User: The target is a STAS domain-containing protein: MSTVILGEDLGIETSADLKQKLAAVLTQDGELVLDAGEVRRIHTASVQLLCAFVQARRSAGLQTEFDGCNDTFRDAARLLGVTDALGLSASNDNLKSVENAA

The starting binder is a nanobody, numbered sequentially along its chain: QVKLEESGGGSVQAGGSLRLSCAASGHTSNTYSMGWFRQVPGKEREGVARIRTSDGSAWYADSVRDRFTISQDNAKNTVYLQMNSLKLEDTAIYYCTLYQRPPDNPYLAKPVWGQGTQVTVSS

Advisor: The structures and binding effects are all predictions rather than measurements, so they may be mistaken.

User: Where does the binder mutant with Arg52 to Tyr and Tyr107 to Phe stand relative to the start?

Advisor: It is predicted to fall behind. Originally, Arg52 in CDR2 rests against target Gly37, while Tyr107 in CDR3 touches target Ile5 and pairs with its backbone. The mutant has no reliable pose, and neither mutation can be blamed alone.

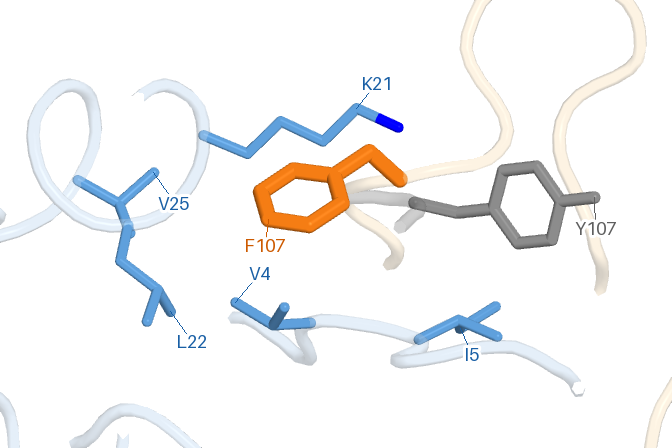
Tyr107 to Phe near target Ile5, Lys21 and Val25, with the old side chain gray, the new one orange and target residues blue. Each close-up shows one of several predicted models, with close polar atoms joined by dashes; the text goes by what most predictions agree on, which may be fewer bonds.

User: Is Ser57 to Arg favourable for binding?

Advisor: No, it is computed to be unfavourable. Ser57 in CDR2 only grazes target Asn94. Arginine adds bulk and charge, but the mutant's placement is too uncertain to show a cause.

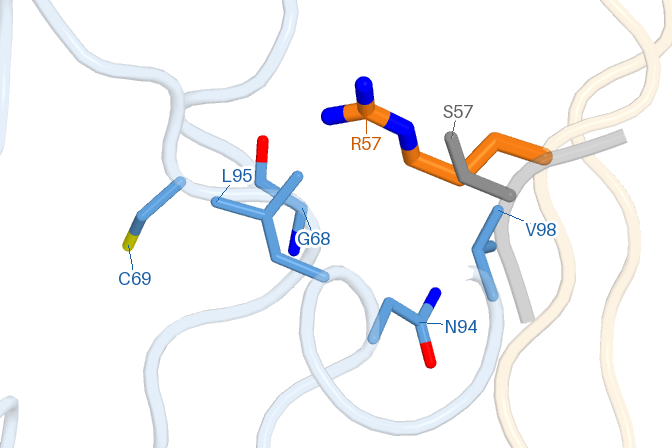
Ser57 to Arg near target Gly68, Asn94 and Leu95.

User: After Ala109 to Gly, does the binder attach better?

Advisor: No, it is expected to attach less well. Ala109 in CDR3 hydrogen-bonds to target Thr3, backbone to backbone. Glycine's flexibility may loosen that pairing, though there is no dependable pose to check.

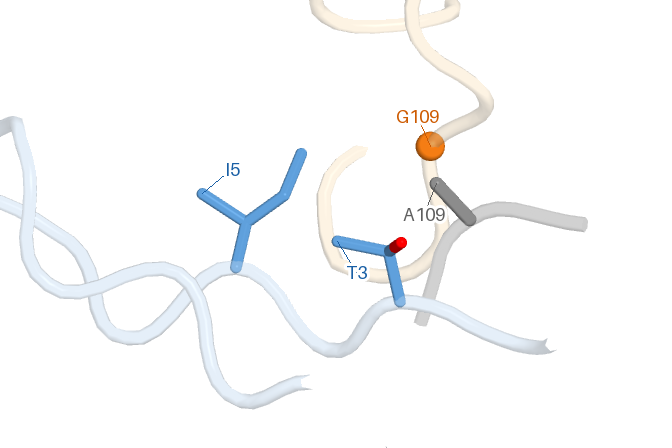
Ala109 to Gly beside target Thr3 and Ile5.

User: Were the binder to carry Tyr32 to His, how would it fare?

Advisor: Likely worse, by the predictions. Tyr32 in CDR1 lies against target Ile5, Asp35 and Glu38 and hydrogen-bonds to Asp35. The mutant cannot be placed reliably, but histidine may be too short to do both jobs.

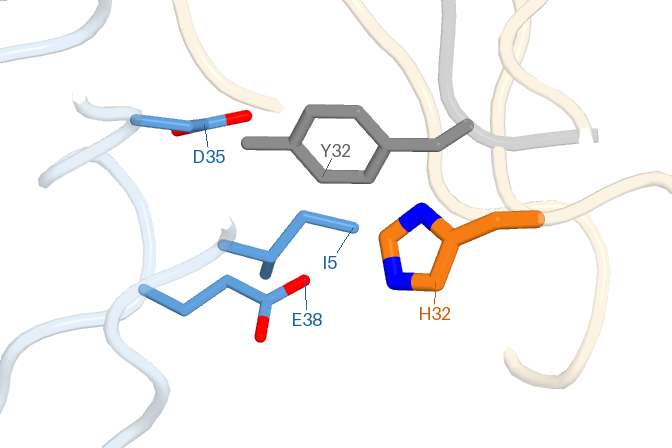
Tyr32 to His among target Ile5, Asp35 and Glu38.

User: Do Asp55 to Thr and Ala58 to Thr give better affinity?

Advisor: No, predicted affinity is poorer. In CDR2, Asp55 has no lasting target contact and Ala58 just brushes target Asn94. Neither those contacts nor the mutant's uncertain pose explains the loss.

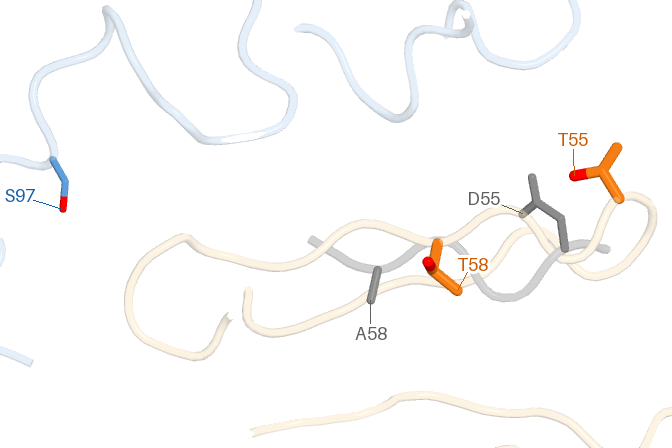
Asp55 to Thr and Ala58 to Thr, with target Ser97.

User: Is Tyr99 to Phe an upgrade?

Advisor: No, a predicted downgrade. Tyr99 in CDR3 leans on target Thr3 and hydrogen-bonds to the backbone of target Met1. No clear pose emerges, but phenylalanine lacks only the hydroxyl, suggesting that this group matters.

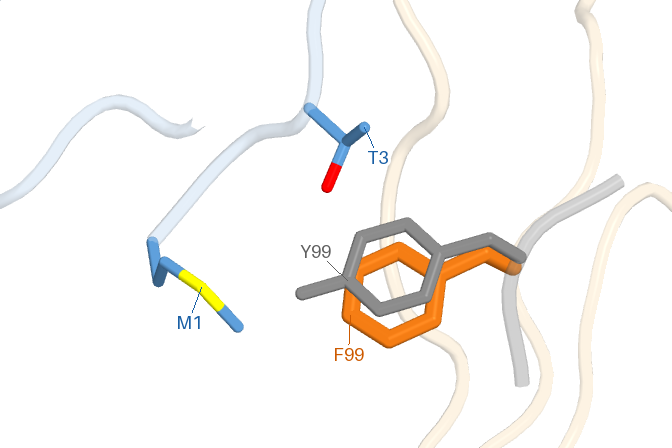
Tyr99 to Phe beside target Met1 and Thr3.

User: Where does a mutant combining Arg52 to Tyr, Ser54 to Arg and Tyr107 to Phe stand?

Advisor: Behind the start in modelled binding. Ser54 in CDR2 has no stable target contact. Arginine there fails to rescue the other mutations, which alter the residues touching target Gly37 and Ile5, and the pose is again unclear.

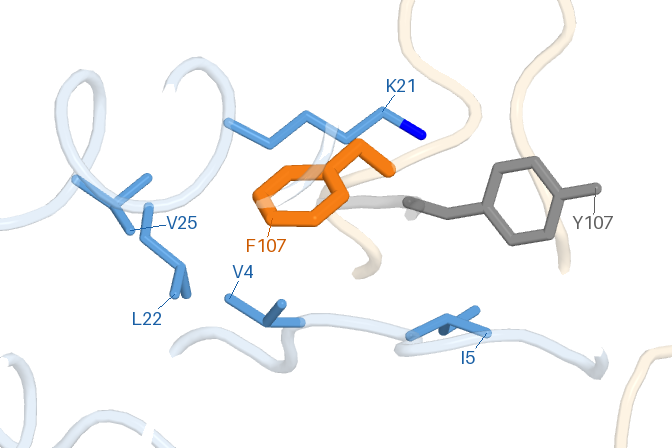
Tyr107 to Phe near target Val4, Ile5 and Leu22.

User: Is Arg101 to Asp a favourable change?

Advisor: No, the prediction is unfavourable. Arg101 in CDR3 forms a salt bridge with target Glu38. Aspartate would presumably turn that attraction into repulsion, although the mutant has no trustworthy pose.

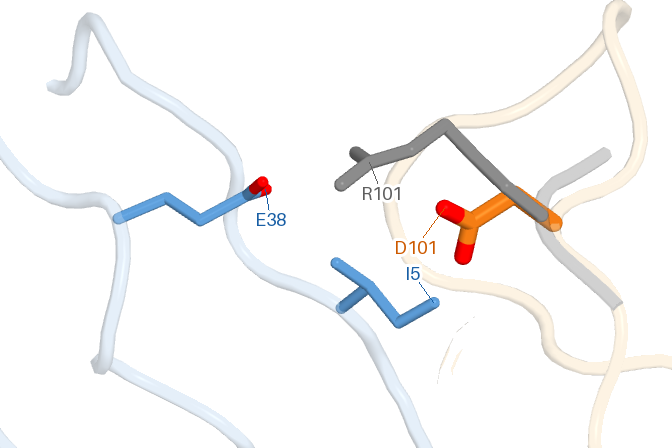
Arg101 to Asp, overlaid on the earlier pose, with target Ile5 and Glu38.

User: Does the binder attach better after Tyr32 to Val?

Advisor: No, it is modelled to attach less well. Its placement is uncertain, but valine has neither the ring that spans target Ile5, Asp35 and Glu38 nor a hydroxyl to offer Asp35.

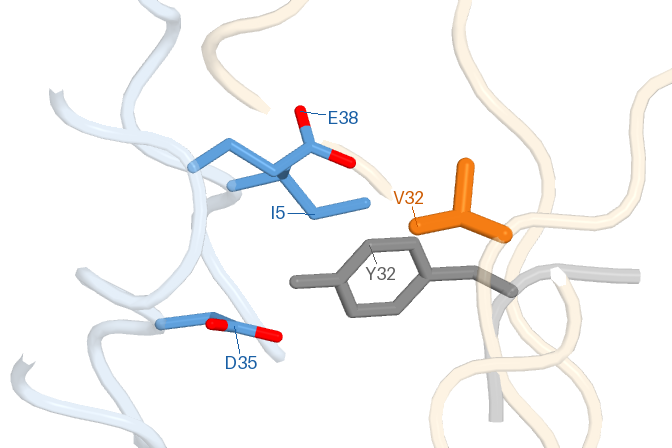
Tyr32 to Val among target Ile5, Asp35 and Glu38.

User: How would it fare with Ala58 to Thr and Arg101 to Pro?

Advisor: It is expected to fare worse. Ala58 hardly meets target Asn94, whereas proline cannot keep Arg101's salt bridge to target Glu38. That loss is a plausible cause, but the mutations come together and give no settled pose.

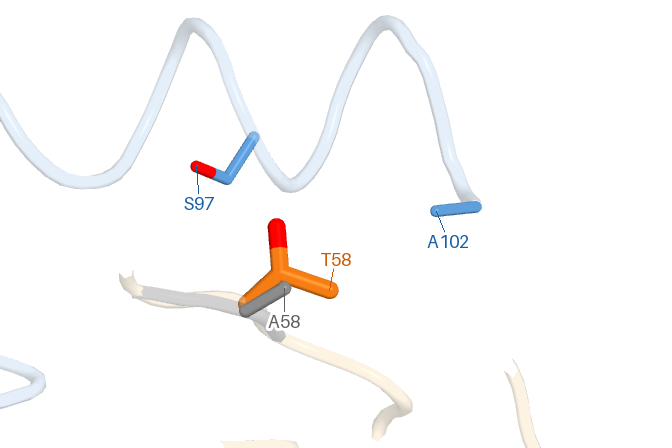
Ala58 to Thr, overlaid on the earlier pose, with target Ser97 and Ala102.

User: Do Pro106 to Trp and Lys110 to Asn improve affinity?

Advisor: No, computed affinity is poorer, so the start remains the best design so far. In CDR3, Pro106 rests on target Lys21 and Lys110 skims target Ser2. Without a reliable mutant pose, the cause stays open.

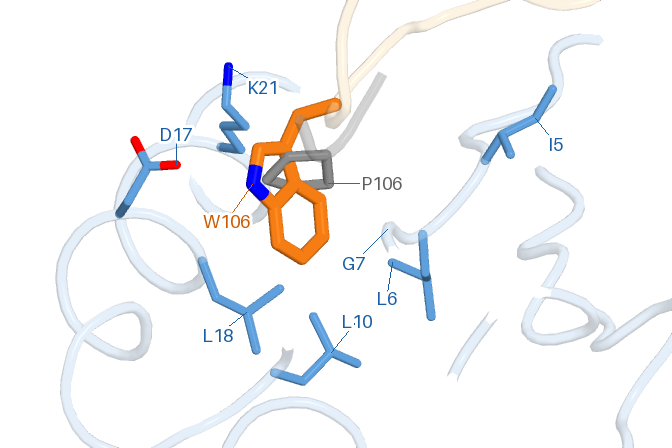
Pro106 to Trp near target Leu6, Leu10, Leu18 and Lys21.

User: Is combining Arg50 to Lys, Pro106 to Phe and Tyr107 to Leu an upgrade?

Advisor: Yes, a predicted upgrade, and all three carry forward. The pose shifts, and Phe106 nestles against target Leu6, Leu10, Leu18, Lys21 and Leu22, where proline meets only Lys21. It also takes over the backbone bond to target Ile5 from position 107, whose leucine now just grazes target Thr3 and Val4. Binder Asn105 gains contact with target Leu6, and Lys50 in CDR2 bridges to target Asp35 as well as Arg50's partner, Asp67. Burying an aromatic ring among leucines plausibly helps, but no mutation is isolated here.

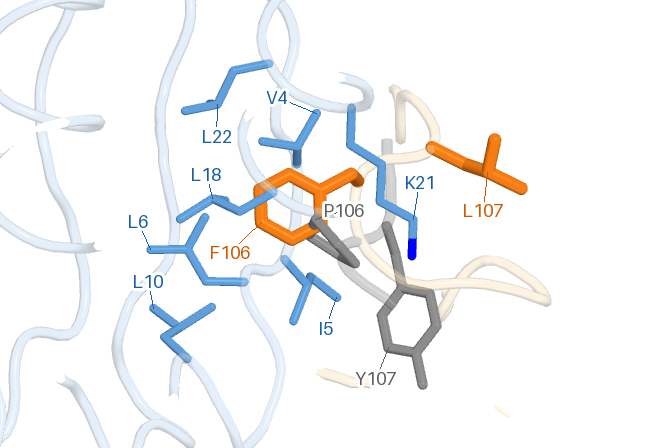
Pro106 to Phe and Tyr107 to Leu, with target Ile5, Leu6, Leu10, Leu18 and Lys21.

User: Where do Ser54 to Arg and Asn105 to Arg put the binder relative to that design?

Advisor: Far ahead in predicted binding, and both are kept. Position 54, previously unengaged, forms salt bridges with target Glu8 and Glu38. In CDR3, Arg105 trades asparagine's contact with target Leu6 for packing on Thr14, a salt bridge to Asp17 and a backbone hydrogen bond to Lys21. As the pose shifts, binder Tyr99 regains its bond to target Met1, and binder Phe106 picks up target Thr14 and Asp17 while losing Leu22 and the Ile5 bond. Matching acidic target residues with positive charges probably explains the joint gain.

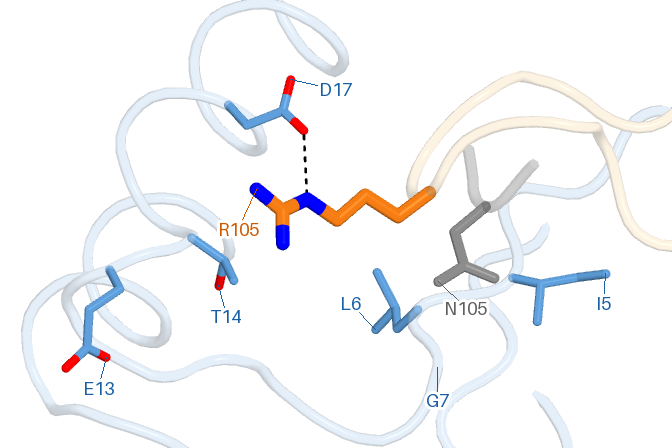
Asn105 to Arg near target Leu6, Thr14 and Asp17.

User: Are Lys50 to Asp and Trp59 to Gly favourable together?

Advisor: No, they are predicted to be strongly unfavourable. Lys50 pairs with target Asp35 and Asp67, and Trp59 in CDR2 covers target Gly68. The mutant lacks a convincing pose, but charge repulsion and the missing ring could each contribute.

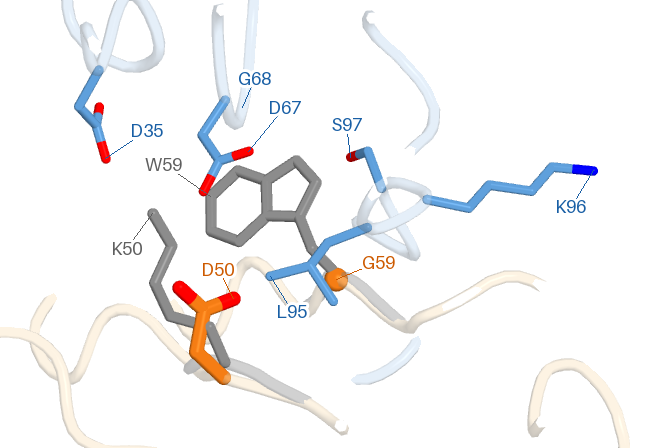
Lys50 to Asp and Trp59 to Gly, overlaid on the earlier pose, with target Asp35, Asp67 and Gly68.

User: After Lys50 to Arg, does the binder attach better?

Advisor: Yes, it is expected to attach better, making this reversion the best design so far. Arginine keeps the salt bridge to target Asp67 but gives up the one to Asp35, so the contacts do not explain the gain.

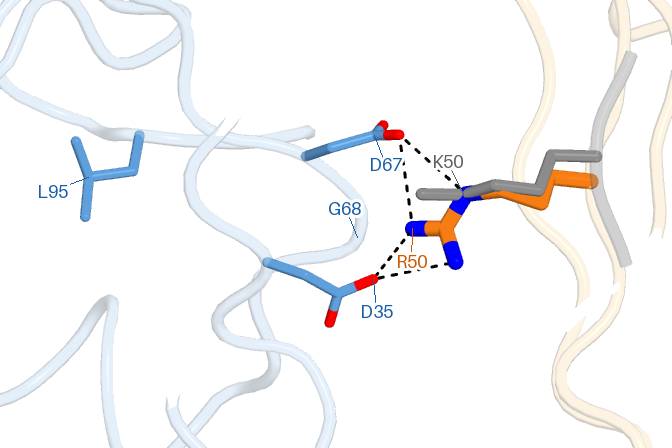
Lys50 to Arg beside target Asp35 and Asp67.

User: Were it to carry Pro111 to Met, how would it fare?

Advisor: Likely far worse, according to the predictions. Pro111 in CDR3 sits against target Met1, whereas methionine finds no steady partner. The pose shifts, adding contacts from binder Arg105 to target Asp9 and from binder Ala109 to target Ile5. However, binder Trp59, Tyr99 and Phe106 lose their links to target Gly68, Met1 and Thr14, respectively. Proline's rigidity may hold the loop in register.

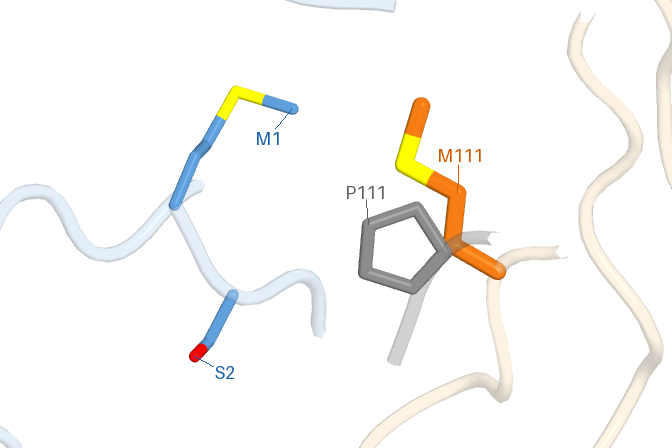
Pro111 to Met near target Met1 and Ser2.

User: Do Tyr32 to His, Arg105 to Asn and Phe106 to Pro give better affinity?

Advisor: No, modelled affinity is far poorer. His32 keeps tyrosine's packing but loses the hydrogen bond to target Asp35. Asn105 gives up target Thr14 and Asp17 and merely brushes Lys21, while Pro106 leaves the target's leucine patch. In the shifted pose, binder Pro102, Leu107 and Ala109 engage target Ile5, and binder Asp104 escapes the like charge of target Asp17, but binder Tyr99 and Pro111 lose their links to target Met1. The losses apparently dominate, though each mutation's share is unknown.

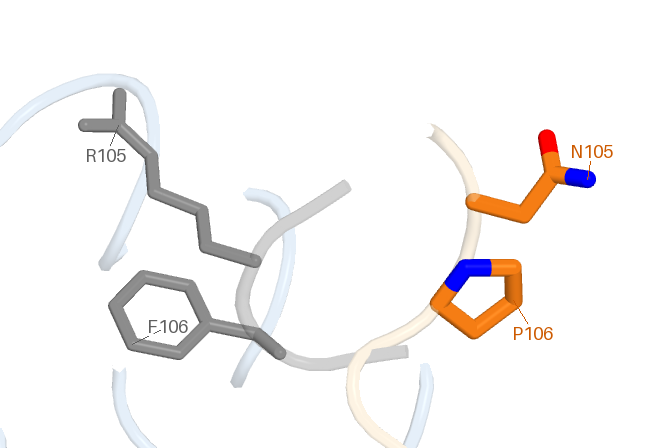
Arg105 to Asn and Phe106 to Pro, with the old binder overlaid on the new pose and no target residue near enough to draw.

User: Is Tyr32 to Ile an upgrade?

Advisor: No, a large predicted downgrade. Isoleucine keeps target Ile5 but loses Asp35 and Glu38. The pose moves, bringing binder Pro102 onto target Ile5 while binder Arg52, Trp59 and Pro111 lose target Glu38, Gly68 and Met1, respectively. Alongside histidine and valine, this suggests that the site needs tyrosine's reach and polar tip.

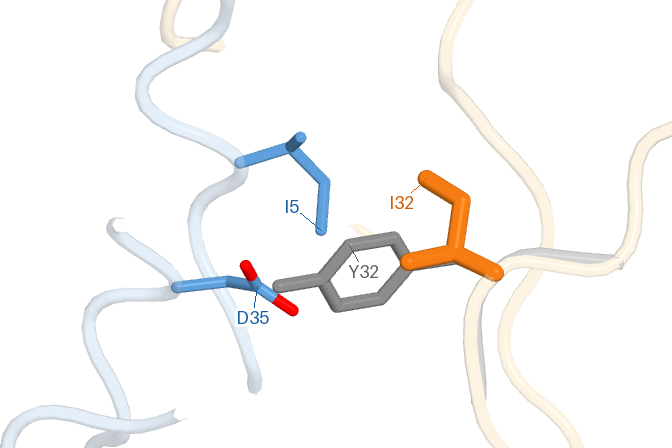
Tyr32 to Ile, with the old binder overlaid on the new pose, near target Ile5 and Asp35.

User: Where does Ala109 to Ile stand against the best design so far?

Advisor: Behind it in computed binding. Isoleucine retains the backbone bond to target Thr3 and adds packing on Thr3 and Ile5, while binder Leu108 reaches target Gln28. These extra contacts leave the decline unexplained.

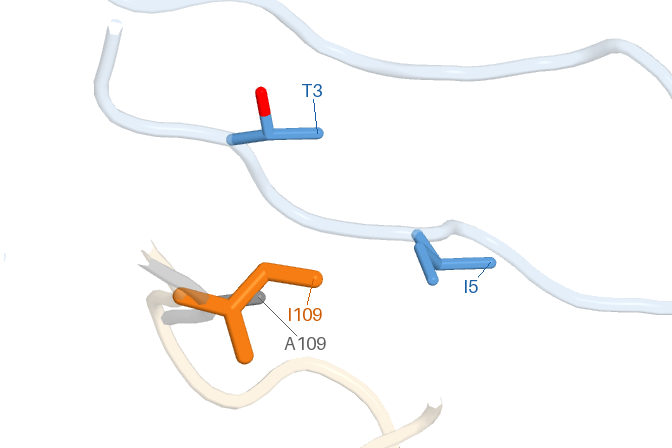
Ala109 to Ile beside target Thr3 and Ile5.

User: Which design is best overall?

Advisor: The one carrying Ser54 to Arg, Asn105 to Arg, Pro106 to Phe and Tyr107 to Leu, with Arg50 restored. Its interface is confidently modelled, and it is predicted to bind far better than the start.

Its sequence is: QVKLEESGGGSVQAGGSLRLSCAASGHTSNTYSMGWFRQVPGKEREGVARIRTRDGSAWYADSVRDRFTISQDNAKNTVYLQMNSLKLEDTAIYYCTLYQRPPDRFLLAKPVWGQGTQVTVSS

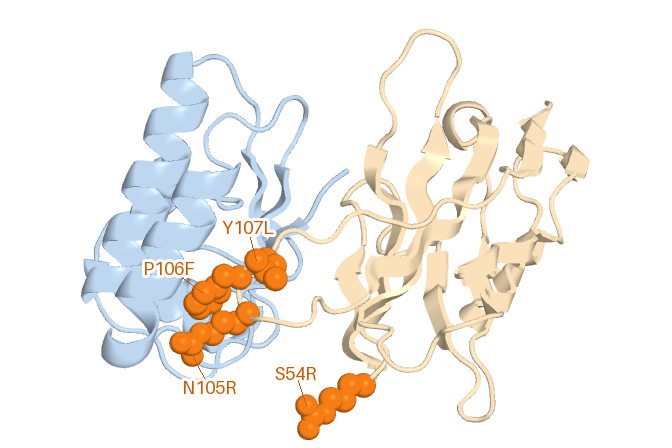
The final complex, with the target pale blue, the binder pale orange and side chains that differ from the start as orange spheres.

User: What does this target want from a binder?

Advisor: The predictions favour a hydrophobic anchor with positive charges around it. Binder Phe106 covers target Leu6, Leu10 and Leu18, while binder Arg50, Arg101 and Arg105 pair with target Asp67, Glu38 and Asp17, respectively. The residues at binder positions 54, 105, 106 and 107 are supported only in combination, and Arg54's salt bridges are not among the final modelled contacts.

They also favour tyrosine at binder positions 32 and 99, hydrogen-bonding to target Asp35 and the Met1 backbone, and binder Ala109 and Pro111 along the target's N-terminal stretch. They argue against acidic residues at binder positions 50 and 101, smaller replacements for Tyr32, removing Tyr99's hydroxyl, methionine at 111, and either glycine or isoleucine at 109.